Mutating a minibinder against a Bradyrhizobium thiol-disulfide oxidoreductase

The starting design was a 63-residue minibinder against a putative thiol-disulfide oxidoreductase from an unclassified Bradyrhizobium.

Target sequence: MFRSGRSQFIVERPRKPLPPLKLQELNGKDVTLAPKPGHVTLVNLWATWCAACKTDLPTLAALERTWMPALDVWTICTDRRDVKTIRRYAEAIAMPRLSFADPHAQATNPANAETSIFATPAMPITYLIGTSGLIEGYVTGAAEWLSEPCQALLRYYLDLP

Starting design: MRRWTIRIEFDPKKNRLQLIAVSEDGKKEFLVAIDLKNESPDDLDFSDLAGAVKILLAFIRSQ

Predicted structure:
């Protein structure tokens, strides 16, 4: 991919706390999620129509395994499809452990960007939540999550050398 | 260690300050930006700029 030798990070201003999110597990169960203090959380927004998301999700799963327990990865499917359809699609992909549907447009609302917790100017997009629970910034598009620059980003926000 | 060129660009339409590093051979490029969204550029805190520079340098040092 043209961006294989490129890394990016967009710092978001102002930094706001991530509010608790009411999401749906892919088994249909409603849950409320909040970031754990002291952990970095990556929140990946994806869609079943998004070809680039297919390459992004498995590398996020691998990153999660490398950095647990200090790193949490949440994936949120932004489609308005029923959860069973989303689950079937996700079963063909190596997914991070924590994958969710957003049936009530809690995380992002394409019809009203001003009420969205997460803007989605591109797909996929991955937001980084710092150890204090603030939304620090994002990466647009698929990333080489296992690359040394991406892991340096994590070390920076985990306050590691 | 290779030299890197760092440039700063402001995009007034996106209200975004971009820090761009390119390796001397042109093969590596890193971007750290500050997305001000609806804030005035006059409200940019130097600590935010310093943080963006530190992330950019962390990318460079990872090479």
């Amino acid at each position: 991919m043209f961006r294989s030798g490129r890394s990016q990070f967009i710092v978001e201003r102002p930094r706001k706390p991530l509010p608790p999110l009411k999401l749906q597990e892919l088994n249909g169960k409603d849950v409320t999620l909040a970031p754990k203090p002291g952990h970095v959380t990556l929140v990946n927004l994806w869609a079943t129509w998004c070809a680039a998301c297919k390459t992004d999700l498995p590398t996020l799963a691998a990153l999660e395994r490398t950095w647990m327990p200090a790193l949490d990865v949440w994936t949120i499917c932004t489609d308005r499809r029923d959860v069973k359809t989303i689950r079937r699609y996700a079963e063909a992909i190596a997914m991070p452990r924590l994958s969710f549907a957003d049936p009530h447009a809690q995380a992002t609302n394409p019809a009203n960007a001003e009420t969205s917790i997460f803007a989605t100017p591109a797909m996929p997009i991955t937001y980084l939540i710092g150890t204090s629970g603030l939304i620090e910034g994002y990466v647009t598009g698929a990333a080489e999550w296992l690359s040394e620059p991406c892991q340096a980003l994590l070390r920076y926000y985990l306050d590691l050398p | 260690m290779r030299r890197w060129t760092i440039r700063i660009e402001f995009d007034p339409k996106k209200n975004r300050l971009q820090l761009i590093a390119v390796s001397e051979d042109g093969k590596k490029e890193f971007l750290v930006a500050i997305d001000l969204k609806n804030e005035s550029p006059d409200d940019l805190d130097f600590s935010d700029l310093a943080g963006a520079v530190k992330i950019l340098l962390a990318f460079i040092r990872s090479q």

The binder's third strand lay alongside the target's N-terminal segment, with E29, L31, A33 and D35 making backbone hydrogen bonds to the target between G5 and R13. The binder's helix set K54, I55, F59 and S62 against target F9 and the target helix spanning E148 to Y157. Every structure and outcome here was a computed prediction, not a lab measurement. Below, residues belong to the binder unless marked as the target's.

1. F30I/L36E changed two strand residues: F30 had touched target S7 and P149, and L36 target R13. The variant was predicted to bind about as well as the start, which remained the working design. I30 kept only S7, and E36 lay against R13 without a salt bridge. An aromatic ring at 30 seemed dispensable.

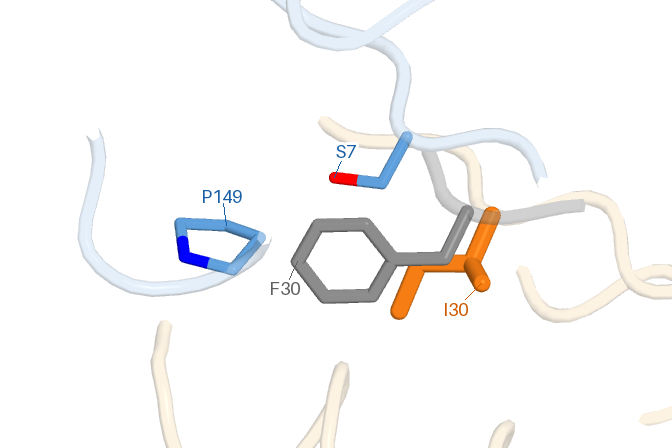
F30I near target S7 and P149, with the old side chain gray, the new one orange and target residues blue. Here and below, any dashes link polar atoms that lie close in one sampled model; the text follows the consensus of the predictions, so the two can differ.

2. L31K/S62Q replaced L31, which touched target Q8 and paired with the S7 and F9 backbone, and S62, which touched target E148. The prediction placed it far below the working design. Q62 reached target A152 and hydrogen-bonded to R155, but K31 lost both backbone bonds. The weakened strand pairing probably outweighed the new contacts.

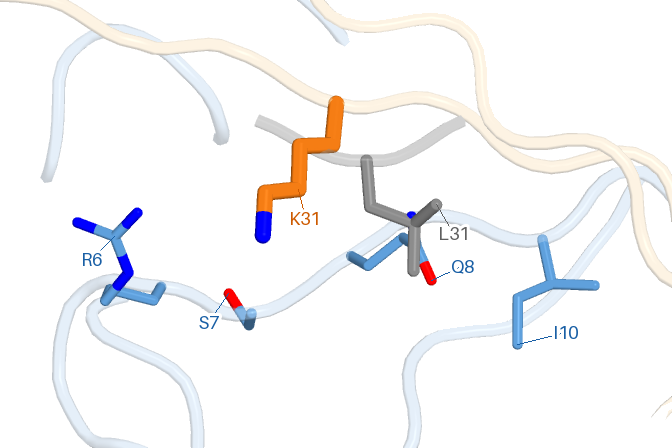
L31K beside target R6, S7, Q8 and I10.

3. R16K/E39P altered R16, hydrogen-bonded to target Y138, and loop residue E39, which touched target R13 and P14 and salt-bridged to R13. The pair plausibly weakened binding, going by the model. K16 only grazed target I10 and Y138, and P39 made no lasting contact. Either shorter side chain could have been responsible.

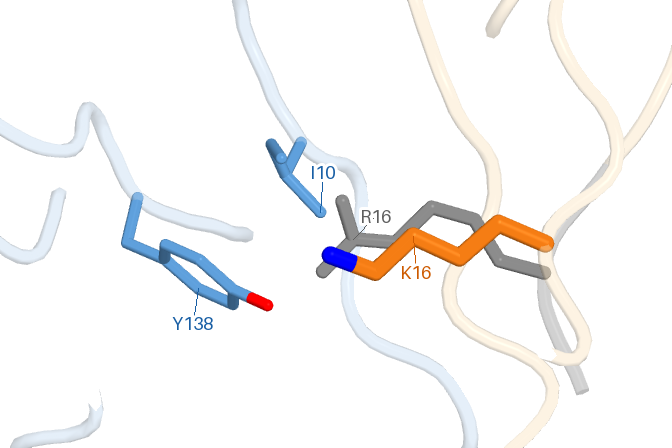
R16K with target I10 and Y138.

4. D35L/F59A changed D35, which bonded to the target's V11 and R13 backbone and to Y138, and F59, which sat against target Q8, F9, P149 and L153. This form was expected to grip far less tightly, and no reliable placement emerged. Removing a large ring from a mostly hydrophobic patch was a likely cause, though L35 may have contributed.

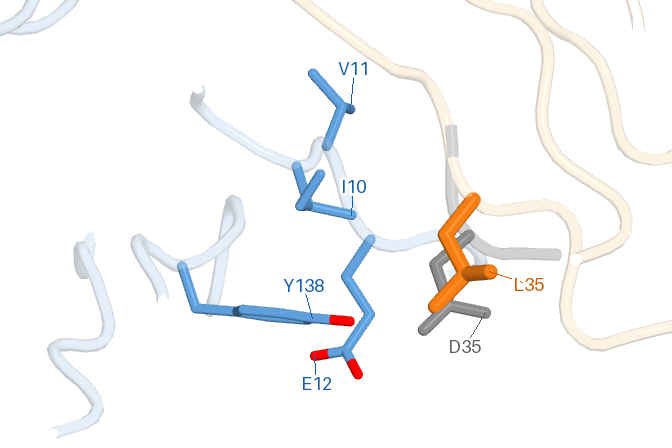
D35L near target I10, V11, E12 and Y138.

5. V32S/K37F replaced V32, in light contact with target F9 and V11, and K37, salt-bridged to target E12. The changes were predicted to leave the binder far less able to bind, with no dependable pose. Phenylalanine could not replace the charge pair, and serine favors strands less than valine, so either may have mattered.

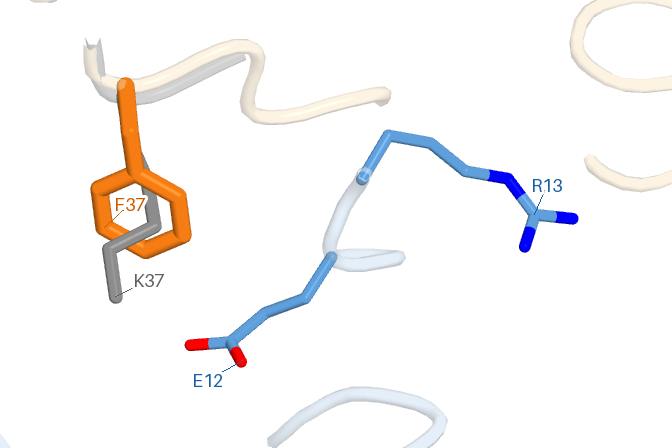
K37F beside target E12 and R13.

6. A33F/E39D changed A33, which touched target I10 and paired with the F9 and V11 backbone, and E39 at target R13 and P14. The variant was modelled as a far worse binder. F33 kept its backbone bonds and added target Q8, while D39 lost steady contact. Aspartate was probably too short, but the contacts did not explain so large a drop.

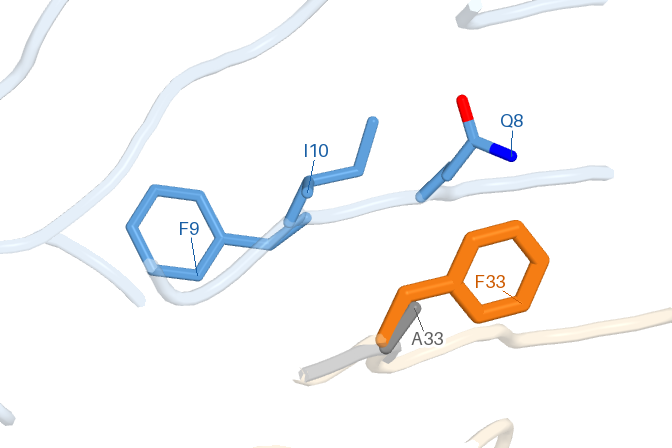
A33F with target Q8, F9 and I10.

7. L31F/A33S altered two of the strand-pairing residues, which lay against target Q8 and I10 respectively. Its predicted binding fell below the working design's. S33 kept alanine's contacts, whereas F31 lost the backbone bond to target S7. The ring may have fitted this end of the strand poorly.

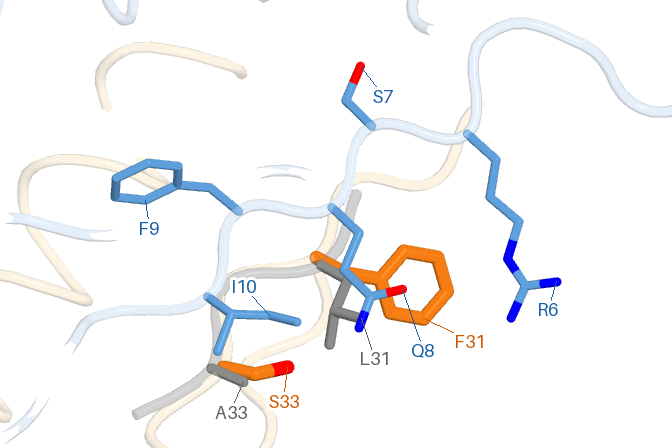
L31F and A33S along target R6 to I10.

8. F30V/E39M replaced F30, against target S7 and P149, and E39, against target R13 and P14. The model suggested stronger binding, and this became the working design. V30 had no steady contact, while M39 kept both neighbors without the salt bridge. I34 now touched target R13, and D48 gained a salt bridge to target R15. Valine's strand preference or methionine's long nonpolar chain may have helped.

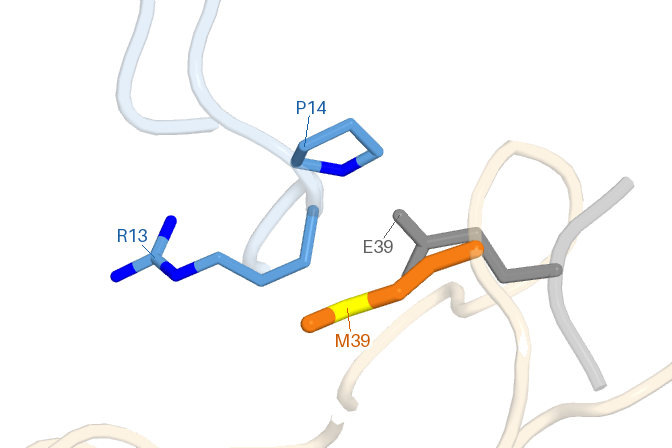
E39M beside target R13 and P14.

9. K54V/I55Y changed the helix, where K54 touched target Y156 and I55 touched target F9, L153, Y156 and Y157. The predicted grip was about as tight, and the mutations were not kept. The pose shifted: V54 added target A152, Y55 met target F9, P149 and L153, and F59 lost target Q8, F9 and L153. Tyrosine apparently took over part of F59's role.

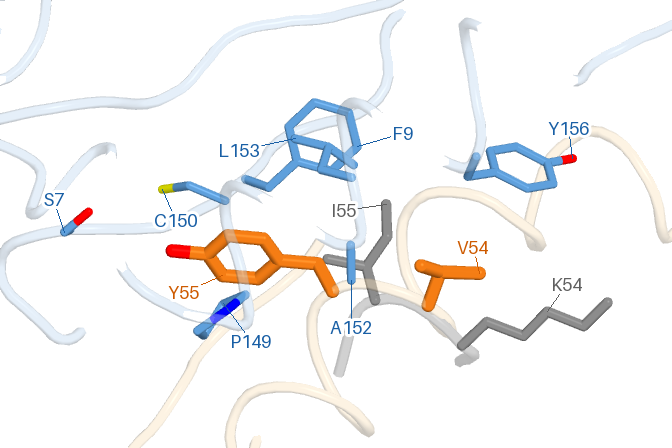
I55Y and K54V near target F9, P149, A152, L153 and Y156, with the old binder laid onto the new pose.

10. L36A/D48E altered L36, by now only brushing target R13, and helix residue D48, salt-bridged to target R13 and R15. The binder was predicted to be less able to bind. A36 still brushed R13, and E48 bridged to R13 alone. The longer acid may have fitted less well, or the binder's fold may have missed the leucine.

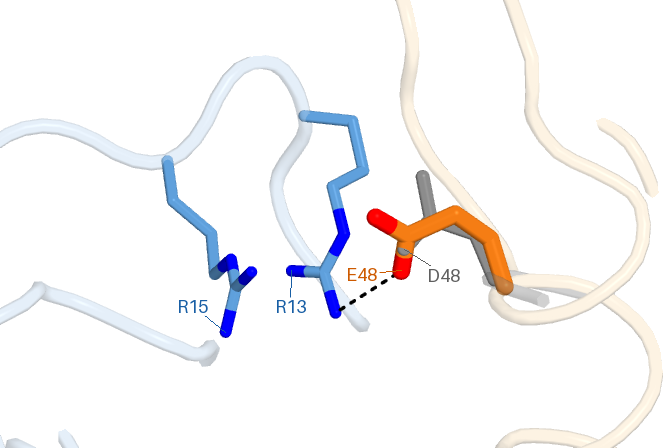
D48E with target R13 and R15.

11. E29V/F59Y changed E29, then resting against target R6, and F59 in its hydrophobic patch. This was a far worse binder in the prediction. The pose moved, V29 lost steady contact, and Y59 retained only target P149. A hydroxyl was plausibly unwelcome among those nonpolar side chains, although the loss of E29 was not tested separately.

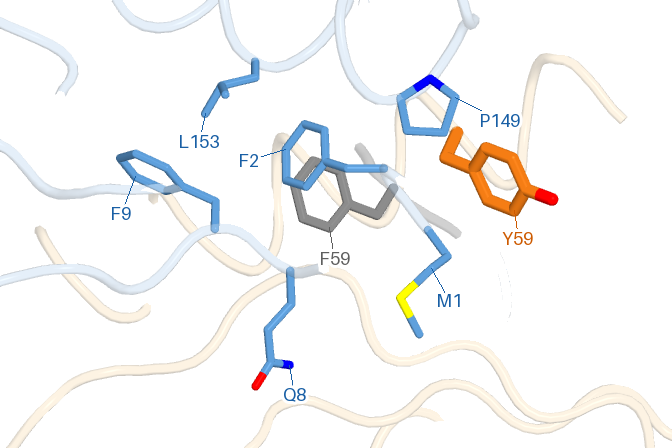
F59Y near target F2, Q8, F9, P149 and L153.

12. V30F/M39G restored phenylalanine at 30, where valine had no steady contact, and removed the methionine lying against target R13 and P14. The model ranked it below the working design. F30 regained target S7 and P149, but G39 made no lasting contact. As with proline and aspartate, too little reach at 39 was a plausible cause.

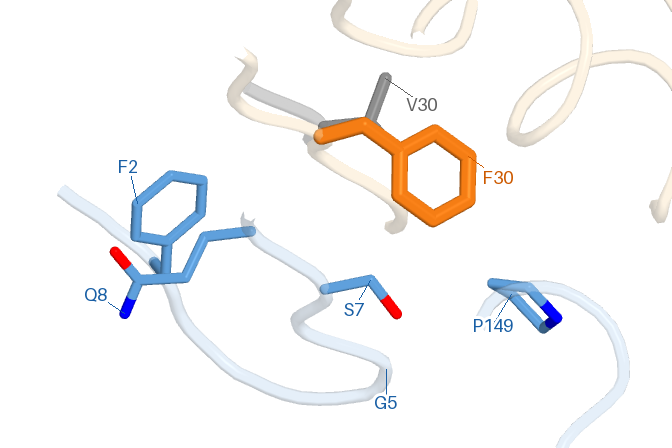
V30F near target G5, S7, Q8 and P149.

13. E29D/F59G shortened E29, next to target R6, and removed the F59 ring from target Q8, F9, P149 and L153. Binding was expected to be far weaker. D29 merely grazed target M1, G59 had no steady contact, and D35 lost its backbone bond to target R13. Glycine probably both vacated the patch and destabilized the binder's helix.

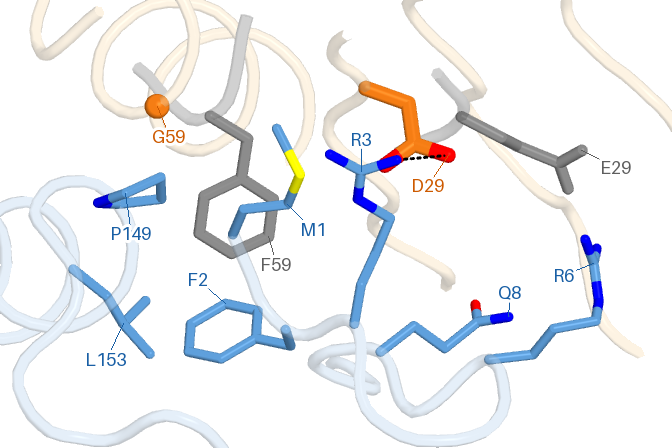
F59G and E29D with target M1, R6, Q8, P149 and L153.

14. D35S/I55D changed D35, paired with the target's V11 and R13 backbone, and I55, against target F9, L153, Y156 and Y157. The modelled grip was far looser, and the binder could not be placed reliably. A charge in that hydrophobic patch was the likelier problem, though S35 could not be cleared.

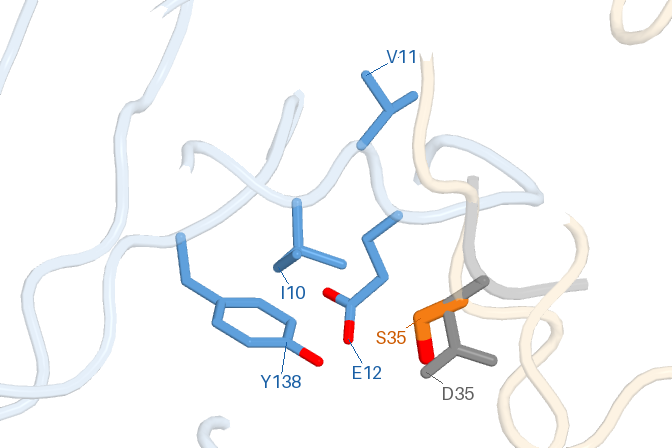
D35S near target I10, V11, E12 and Y138.

15. L31I/D35Q replaced L31, then touching target R6 and Q8 and bonded to the F9 backbone, and D35, bonded to the target's V11 and R13 backbone. The variant was predicted to bind better and became the working design. I31 restored the backbone bond to target S7, Q35 kept aspartate's bonds, and E29 and K37 gained backbone bonds to target G5 and R13. Both new residues favor strands more than the old ones, which may have extended the pairing.

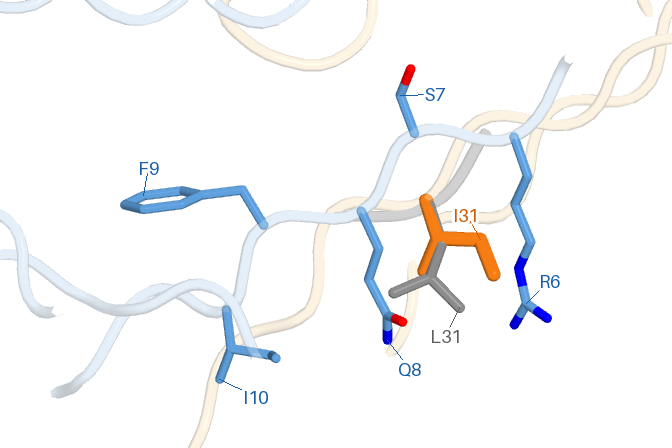
L31I along target R6 to I10.

16. S23N/A58D changed S23, which had no steady target contact, and A58, which brushed target A152. The variant was expected to be a worse binder. N23 stayed clear and D58 only grazed target A152 and Y156, while E29 lost its backbone bonds and its salt bridge to target R6. Acid beside a nonpolar surface may have been unfavorable, though the effect on E29 had no clear explanation.

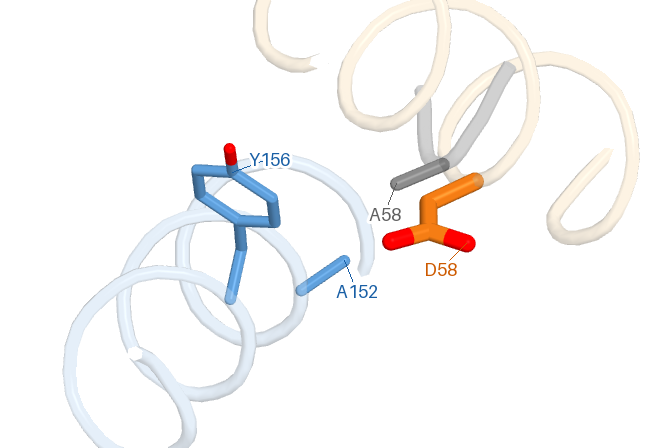
A58D beside target A152 and Y156.

17. I34L/D48H altered two residues touching target R13, with D48 also salt-bridged to it. The prediction put this below the working design. L34 added target V11, and H48 still touched R13 but without the salt bridge. Losing that charge pair was a reasonable suspect, as was leucine's weaker strand preference.

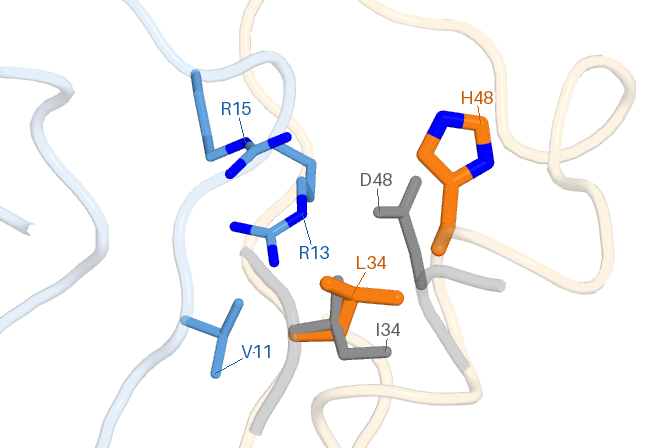
I34L and D48H with target V11, R13 and R15.

18. S62L/Q63W enlarged the binder's last two residues: S62 had touched target E148 and P149, and Q63 had brushed target G5, S7 and P149. The model suggested weaker binding. L62 kept serine's contacts, W63 only grazed target P149, and E29 lost its bonds to target G5, R6 and S7. The extra bulk may have disturbed that end of the strand pairing.

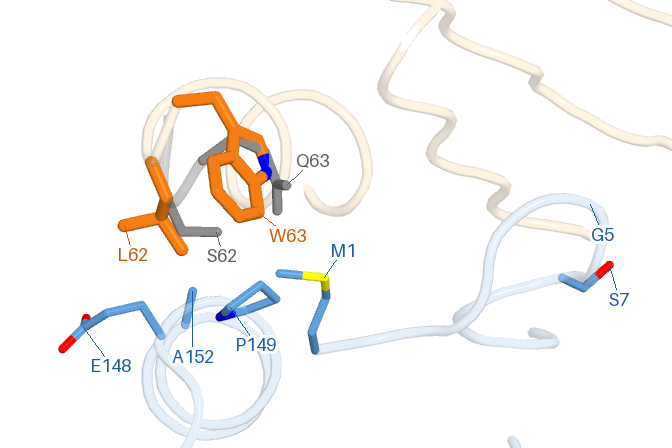
S62L and Q63W near target G5, S7, E148 and P149.

The best design was the one from round 15, carrying F30V/L31I/D35Q/E39M. It was predicted to bind far better than the start, with a confidently modelled interface.

Final design: MRRWTIRIEFDPKKNRLQLIAVSEDGKKEVIVAIQLKNMSPDDLDFSDLAGAVKILLAFIRSQ

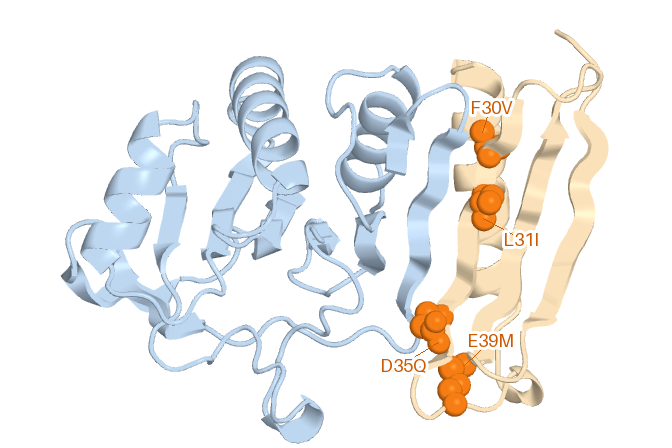
The final complex, with the target pale blue, the binder pale orange and side chains that differ from the start as orange spheres.

Because mutations came in pairs, preferences at single positions remained inferences. The predictions favored a binder strand paired with the target from G5 to R13 through positions 29, 31, 33, 35 and 37, with β-branched V30 and I31, small A33 and glutamine at 35. On the helix they favored phenylalanine at 59 and a large, uncharged side chain at 55, covering target F9 and the P149 to Y157 surface. Around the edges, the best design had a long side chain at 39 against target R13 and P14, and matched E29 with target R6, K37 with target E12, D48 with target R13, and R16 with target Y138. The predictions argued against shrinking or hydroxylating F59, acids at 55 or 58, lysine or a ring at 31, short residues at 39, and extra bulk at the binder's C-terminus.